# A helical minibinder against branched-chain-amino-acid aminotransferase

A leucine on a surface helix, ringed by charged residues, marked the binding site on the target, branched-chain-amino-acid aminotransferase. A short loop between two strands lay beside it, and the 84-residue minibinder faced both features with its second and third helices.

Target sequence: MRYSIQINKANTSKVSEIDLNSLLMGTHFTDHVFICDYQNGQWQQPRIEPLALIPTHPAAMALHYGQAIFEGMKATLGTNGTPILFRPQDNAKRLNNSADRMGMPLFPEDLFVEALKKFTALEKNWIPQAKGSALYIRPFMYADEAFIGMRAATSYKFIIMASPTKPMYAQKIKLFVEKKFIRAANGGTGEAKTAGNYAAAIRPTELAKAKGYDQVLWLDAQHFEYIQEVGTMNIFFKINGQFYTPNLTGTILSGITRMSVITLLKSKGFAVTERPITITEIIEAFDKGTLEEAFGTGTAVGIAMIKEIGNSTFTITLPNENPISVWVNDTLNAIKTQEIQDEFGWTLEV

Starting binder sequence: YREEILSTSRDMLRYLQENLDSQSAQIVIRVIQELIEDVEESDKEQVLRNAVKMLAGSHERVKNEMEPGKVEEFRERIERLLRR

Structure prediction before any mutation:
């Protein structure tokens, strides 16, 4: 073992007090937390401790200037009750892409994976068994230096915590095509998984939900034509038997589920094209009857199947039949639970 | 049709402004004000139908904060509009 992670187990577990199969993400937390401090130009002794409040100075720089990044992943149970992580090395790389963009220190990627394995092993009884449920794991880093001023912090905290969760969407979703607010612009932070991008989305999402939609479909900042993301998800369209997803240009987060779906679809013999996609071309595909399926992809969501896309001026209705979206969702879940062989090497047994 | 959409939207807007102070009510007030403007500026069938759908979404968002009698009144008016 390359890293010496100090482990301080909780005396008792709260898991017996909780119905794991009924919980929304982020409402209940597991017994432990992983913590690693960055001080004096280096990462200090990593540790796992019982979950407790962390005293925080009011001048902590992340609370003021937003040097805060995060990741998301799920743990599931395999056929023998072994905890399974999905592509955790890719989360480690993506954390560091976000850290680089935000002027934050890189976290050792092998320590990231080792911390996840040890943390998940300790919390294995918190992994729900119901289909589609998982233990949602939240790695994050934030600037904790107490200072009021515009520079990068000199101290940081990296933390892993977890929350059991049921599937986010039980039904197909409706998307509001946003023409007033943006998620990201060229040269911005859209490629980073940073807290400020998510805070900026709160009001537009609340407005879309008040209009009867489930999520926002984001367009580009310049023309409001080029499709970006759905809420916090990547998006795929099936048109005339082929799949399309917006290409990555620095304004779209590089989704781990997105990469997995591209690989999976190609392995099944589908053409998948990563290119600019306009809302106008999707309206035209609907009008011609060639728009067949649409779905969002994300770690927390998995696969979100889309039934409607629109705003005050138009409405696109997807066909009720969406067999390839269903197959993608079922296949990814089956790989994550070891119901089928992991031919791509995506799973890591804890 | 258009006038009934405006009448229902304006009645619900007034009720929310006079009776609720929650964050949900404030968001819904903004949505209803916007759909009223959309309907006042256009009589295209798609704009009118989408405004009714948005009004229905607004009602669903705040119904647990409204008096039961008002919940039922606006539900019935919105359902009549949806059936048109």
């Amino acid at each position: 073992m390359r890293y010496s992670i100090q482990i301080n187990k909780a005396n008792t577990s709260k898991v017996s007090e909780i119905d794991l199969n009924s919980l929304l993400m982020g409402t209940h937390f597991t017994d432990h937390v992983f913590i690693c401090d960055y001080q004096n130009g280096q990462w200090q002794q990593p540790r796992i401790e019982p979950l407790a409040l962390i005293p925080t100075h009011p001048a902590a720089m992340a609370l003021h200037y937003g040097q805060a990044i995060f990741e998301g992943m799920k743990a599931t149970l395999g056929t023998n009750g072994t905890p399974i992580l999905f592509r955790p090395q890719d989360n480690a790389k993506r954390l560091n892409n976000s850290a680089d963009r935000m002027g934050m220190p890189l976290f050792p990627e092998d320590l990231f994976v080792e911390a996840l394995k040890k943390f998940t092993a300790l919390e294995k009884n918190w992994i729900p068994q119901a289909k589609g449920s998982a233990l949602y794991i939240r790695p994050f880093m934030y600037a904790d230096e107490a200072f009021i001023g515009m520079r990068a912090a000199t101290s940081y905290k990296f933390i892993i915590m977890a929350s059991p969760t049921k599937p986010m969407y039980a039904q197909k979703i409706k998307l509001f095509v946003e023409k007033k607010f943006i998620r990201a612009a060229n040269g911005g932070t859209g490629e980073a998984k940073t807290a400020g991008n998510y805070a900026a989305a709160i009001r537009p999402t609340e407005l879309a939900k008040a209009k009867g939609y489930d999520q926002v479909l984001w367009l580009d900042a310049q023309h409001f034509e080029y499709i970006q993301e759905v809420g916090t998800m990547n998006i795929f369209f099936k048109i005339n038997g082929q799949f399309y997803t917006p290409n990555l240009t620095g304004t779209i987060l590089s989704g781990i589920t997105r990469m997995s779906v591209i690989t999976l679809l190609k392995s099944k013999g589908f053409a998948v094209t990563e290119r600019p996609i306009t809302i106008t071309e999707i309206i035209e595909a609907f009008d011609k009857g060639t728009l067949e399926e649409a779905f969002g992809t994300g770690t927390a969501v998995g696969i979100a199947m889309i039934k409607e896309i629109g705003n005050s001026t138009f409405t696109i209705t997807l066909p009720n039949e969406n067999p390839i979206s269903v197959w993608v969702n079922d296949t990814l879940n089956a790989i994550k639970t070891q119901e089928i062989q992991d031919e791509f090497g995506w799973t890591l047994e804890v | 049709y258009r006038e009934e959409i405006l009448s229902t939207s304006r009645d619900m807007l007034r009720y929310l402004q006079e009776n609720l102070d929650s964050q949900s009510a404030q968001i819904v007030i903004r949505v209803i004000q916007e759909l009223i403007e959309d309907v006042e500026e256009s009589d295209k069938e798609q704009v009118l139908r989408n405004a009714v759908k948005m009004l229905a979404g607004s009602h669903e968002r705040v119904k647990n904060e409204m008096e039961p009698g008002k919940v039922e009144e606006f539900r019935e008016r919105i359902e009549r509009l949806l059936r048109r």

All structures and outcomes were computed rather than measured, with each mutation's effect inferred from the predicted interface.

In the starting design, binder Ile27 and Val31 of helix 2 rested against that leucine, target Leu207, while binder Glu34 formed a salt bridge with target Lys211. On helix 3, binder Asn50 hydrogen-bonded to the loop region and binder Met54 lay between that region and the target helix. Each variant was made from, and compared with, the best design so far, called the reference.

## The target loop and the patch around Leu207

Mutating binder Gln46 to Lys was expected to hurt severely. The helix 3 glutamine had only grazed target Ser312, Thr313, Phe314 and Thr315, and with lysine the binder could not be placed reliably. A positive charge may have been poorly suited to this uncharged stretch.

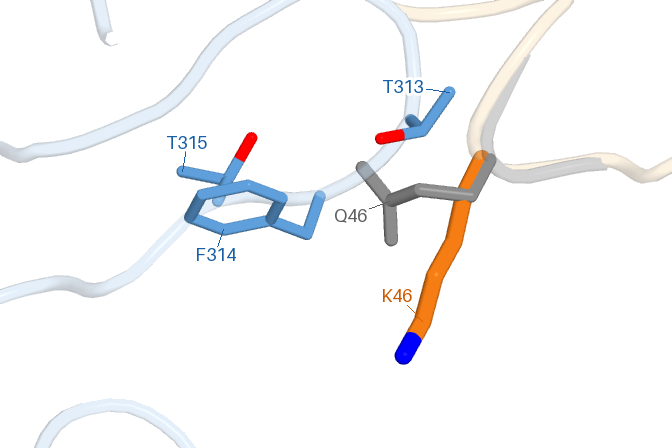
Binder Gln46 (gray) to Lys (orange), with target Thr313, Phe314 and Thr315 in blue. Throughout, dashed lines are the polar contacts of just the one model drawn; a bond that most other predictions lack is treated as absent in the text.

Binder Ile27 to Val was also expected to do considerable harm. Isoleucine had lain against target Glu206 and Leu207, whereas the valine variant had no dependable binding geometry. The contacts did not explain so large an effect from losing one carbon.

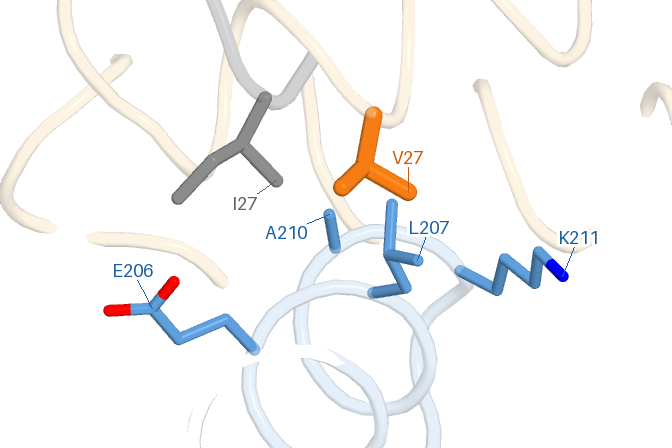
Binder Ile27 to Val, laid onto the reference pose, with target Glu206, Leu207, Ala210 and Lys211.

Changing binder Ile27 to Ser was expected to make little difference, and isoleucine stayed. Serine only skimmed target Glu206, Leu207 and Ala210, but binder Arg30 now leaned on Leu207 and binder Arg61 formed a salt bridge with Glu206. These gains may have offset the lost packing. Size alone could not explain why serine was tolerated and valine was not.

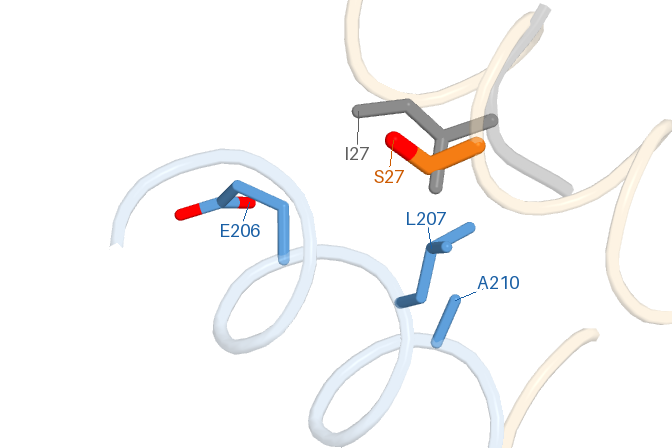
Binder Ile27 to Ser, beside target Glu206, Leu207 and Ala210.

One turn along helix 2, binder Val31 to Gly was expected to hurt badly. Valine had nestled against target Leu207 and Lys211, and without it the predicted complex became uncertain. Glycine offers no side chain for packing and tends to destabilize helices, either of which could have contributed.

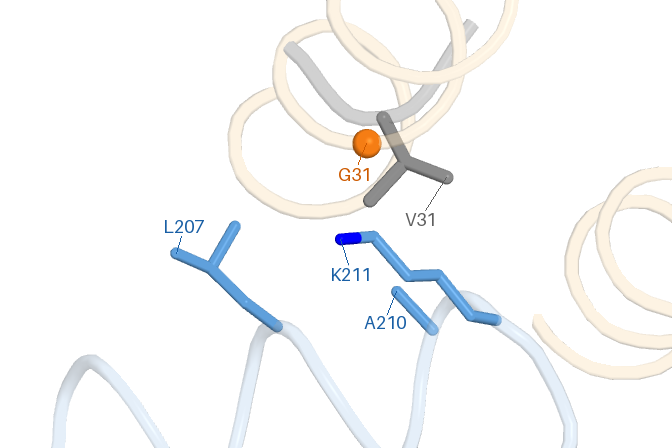
Binder Val31 to Gly, with target Leu207, Ala210 and Lys211.

Binder Val31 to Glu likewise carried a large expected penalty. No trustworthy arrangement replaced the valine's contacts with target Leu207 and Lys211. Although glutamate can pair with lysine, this position probably needed a nonpolar group against the leucine and the lysine's hydrocarbon stem.

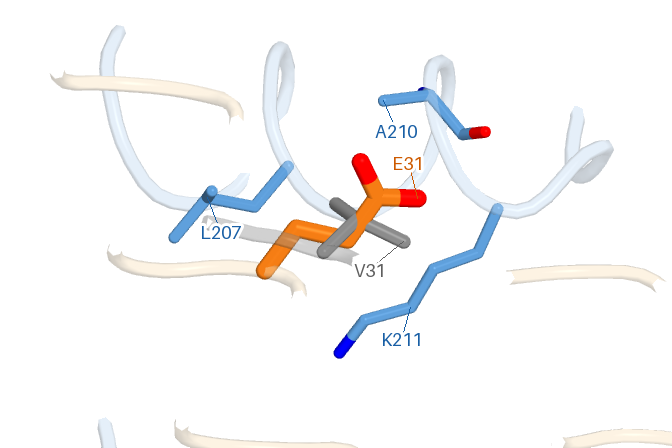
Binder Val31 to Glu, facing target Leu207, Ala210 and Lys211.

Back on helix 3, binder Gln46 to His was expected to hurt, though less than lysine. The glutamine's light contact with target Ser312 through Thr315 gave way to an uncertain placement of the binder. A rigid, polar ring apparently suited this surface poorly.

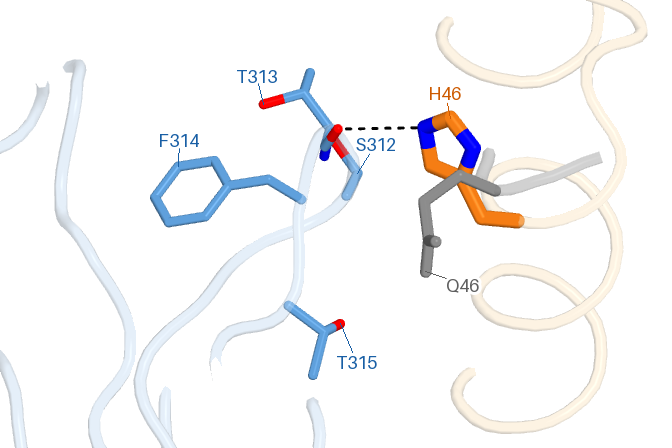
Binder Gln46 to His, near target Ser312, Thr313, Phe314 and Thr315.

Mutating binder Gln46 to Ile was expected to help greatly, and this variant became the reference. Where glutamine had scarcely reached the target, isoleucine packed against its Thr313 and Phe314. Together with the lysine and histidine results, this suggested that the threonine and phenylalanine presented a surface better matched by a nonpolar side chain than by a polar or charged one.

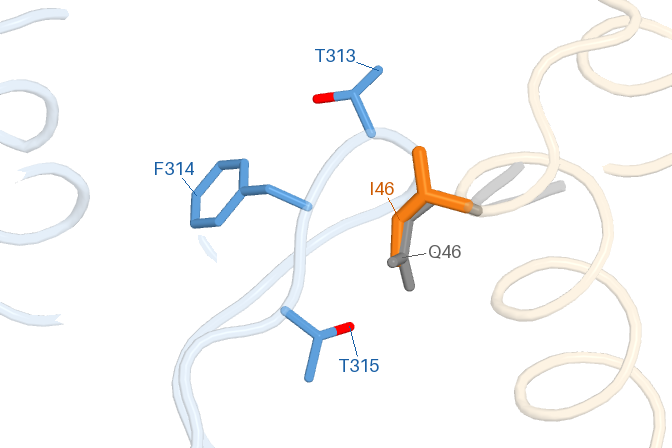
Binder Gln46 to Ile, with target Thr313, Phe314 and Thr315.

## Along the target helix

With Ile46 in place, binder Val31 to Glu was again expected to hurt severely. Valine had contacted target Leu207, Ala210 and Lys211 in the new reference, and glutamate once more left the binder without a reliable position. Better packing at the loop apparently could not compensate for a charge in this patch.

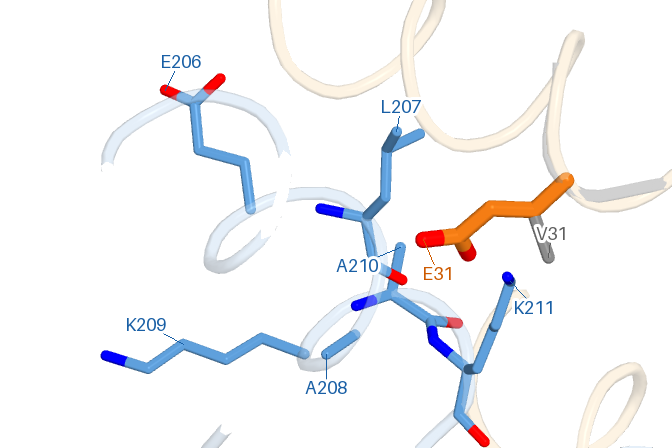
Binder Val31 to Glu, laid onto the reference pose, with target Glu206 through Lys211.

Binder Gly57 to Tyr, on helix 3, was expected to hurt and was not kept. Glycine had made only glancing contact with target Ala210, Lys211 and Gly212, while tyrosine pressed against the last two. The added contact did not account for the loss, although a bulky ring may have been hard to accommodate at the end of the target helix.

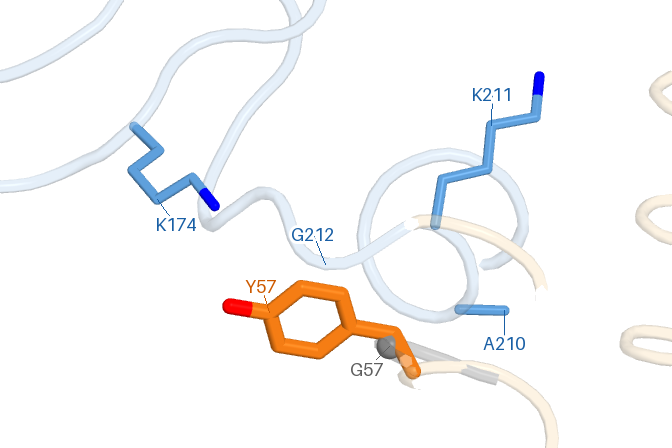
Binder Gly57 to Tyr, among target Lys174, Ala210, Lys211 and Gly212.

Binder Arg30 to Tyr, on helix 2, brought an expected benefit and was carried forward. Arginine had sat close to another positive charge, target Arg203, whereas tyrosine rested on target Leu207. Elsewhere, binder Arg61 gained a salt bridge with target Glu206. Relief of charge repulsion and added nonpolar contact were both plausible causes.

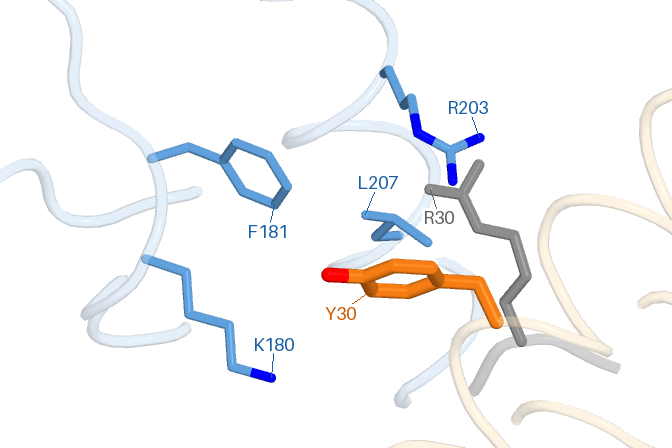
Binder Arg30 to Tyr, with target Lys180, Phe181, Arg203 and Leu207.

Changing binder Arg61 to Tyr was expected to help further, giving a new reference. This helix 3 arginine had paired with target Glu206 and lain against Ala210. Tyrosine exchanged the salt bridge for a hydrogen bond to the same glutamate and covered target Lys209 as well as Ala210. Binder Asn50 also gained a hydrogen bond to the backbone of target Phe314. Exposed salt bridges often contribute little, so the broader packing may have outweighed the lost charge pair.

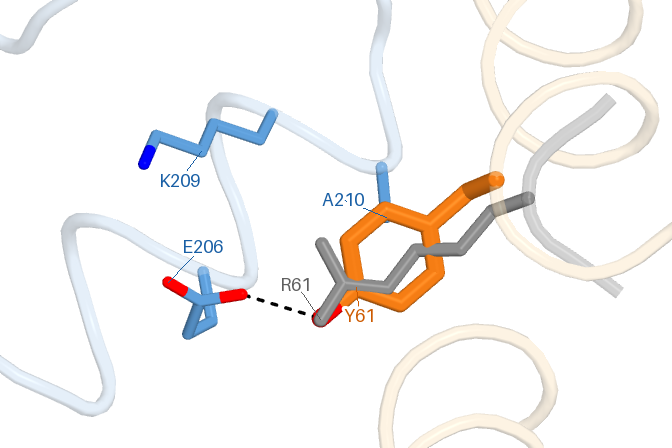
Binder Arg61 to Tyr, alongside target Glu206, Lys209 and Ala210.

## Backbone contacts and the interface rim

Binder Val47 to Ile was expected to be neutral, so the reference stood. Both side chains only brushed target Ser312 and Thr313 from helix 3, suggesting that the extra carbon found little to pack against. A hydrogen bond gained between binder Asn50 and the backbone of target Ser312 brought no evident advantage.

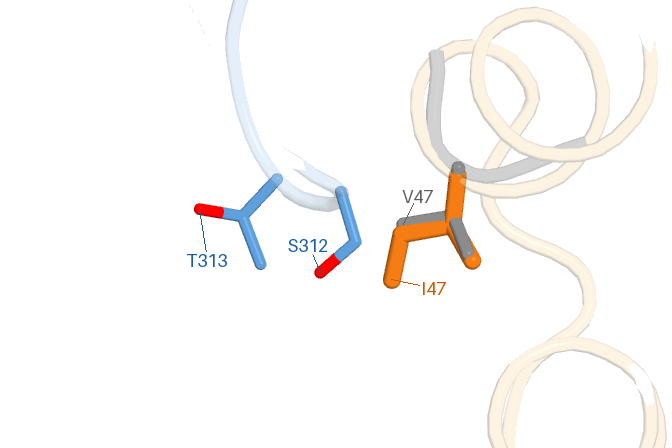
Binder Val47 to Ile, near target Ser312 and Thr313.

Neither help nor harm was expected from binder Ser58 to Ala, and serine was retained. Alanine preserved the hydrogen bond between the helix 3 backbone and that of target Ala210, but lost the one made by the serine hydroxyl. The hydroxyl therefore appeared dispensable.

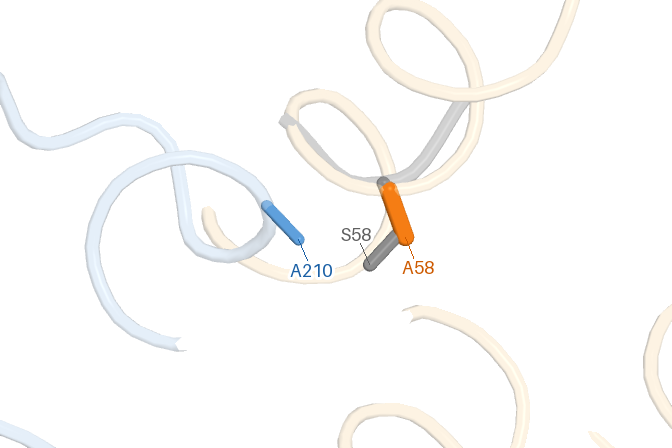
Binder Ser58 to Ala, next to target Ala210.

Mutating binder Asn50 to Asp was expected to hurt greatly. Asparagine had hydrogen-bonded to target Thr315 and to the backbone of Asn311 and Phe314. Aspartate stayed against target Ser312 but bonded to Tyr213 instead, and binder Met54 lost its packing against target Tyr213, Asn311 and Ser312. A new salt bridge from binder Lys53 to target Glu308 did not compensate. Aspartate resembles asparagine in shape but lacks its hydrogen-bond donor, which probably held helix 3 against the loop.

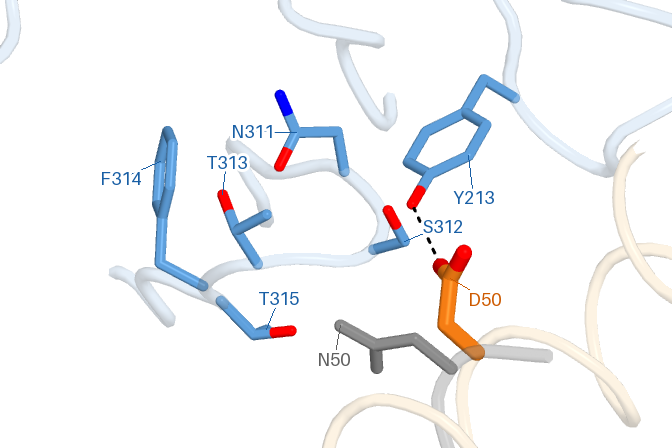
Binder Asn50 to Asp, with target Tyr213 and Asn311 through Thr315.

For binder Tyr30 to Val, the expected effect was negligible, and tyrosine remained. Valine also lay against target Leu207, and binder Val31 picked up contact with target Ala210. The earlier gain at position 30 thus seemed to reflect an uncharged side chain against the leucine, with no need for an aromatic ring.

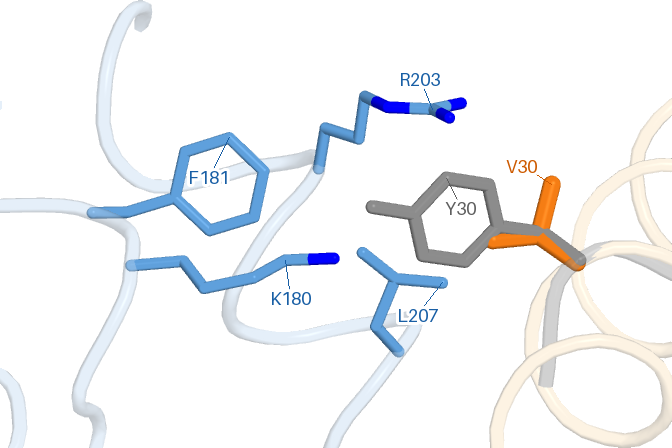
Binder Tyr30 to Val, with target Lys180, Phe181, Arg203 and Leu207.

## The whole interface

The best design combined Gln46 to Ile, Arg30 to Tyr and Arg61 to Tyr. It ranked far above the start, and its interface was predicted with confidence.

Final binder sequence: YREEILSTSRDMLRYLQENLDSQSAQIVIYVIQELIEDVEESDKEIVLRNAVKMLAGSHEYVKNEMEPGKVEEFRERIERLLRR

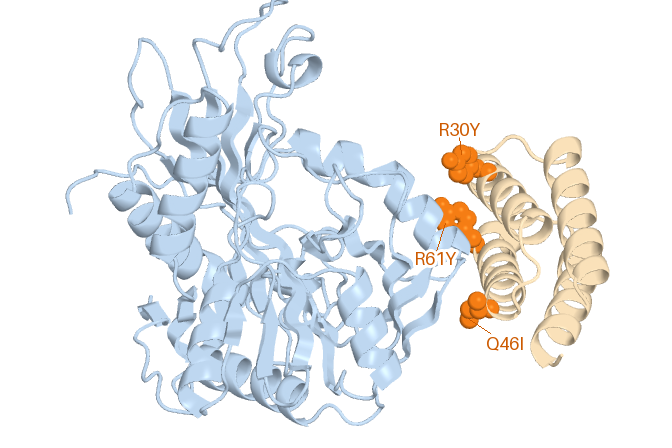
The final complex, with the target in pale blue, the binder in pale orange and side chains that differ from the start as orange spheres.

At the target loop, the predictions favored a nonpolar isoleucine at binder position 46 and a hydrogen-bonding asparagine at 50. Along the target helix, they favored valine at binder position 31, an uncharged packing residue such as tyrosine or valine at 30, and tyrosine over arginine at 61. Binder Met54 spanned both regions and binder Glu34 paired with target Lys180 and Lys211, although neither was tested by mutation.

Conservative changes at binder positions 47 and 58 mattered little, while position 27 accepted isoleucine or serine but not valine. The predictions disfavored lysine or histidine at 46, glycine or glutamate at 31, aspartate at 50, tyrosine at 57, and an arginine close to target Arg203.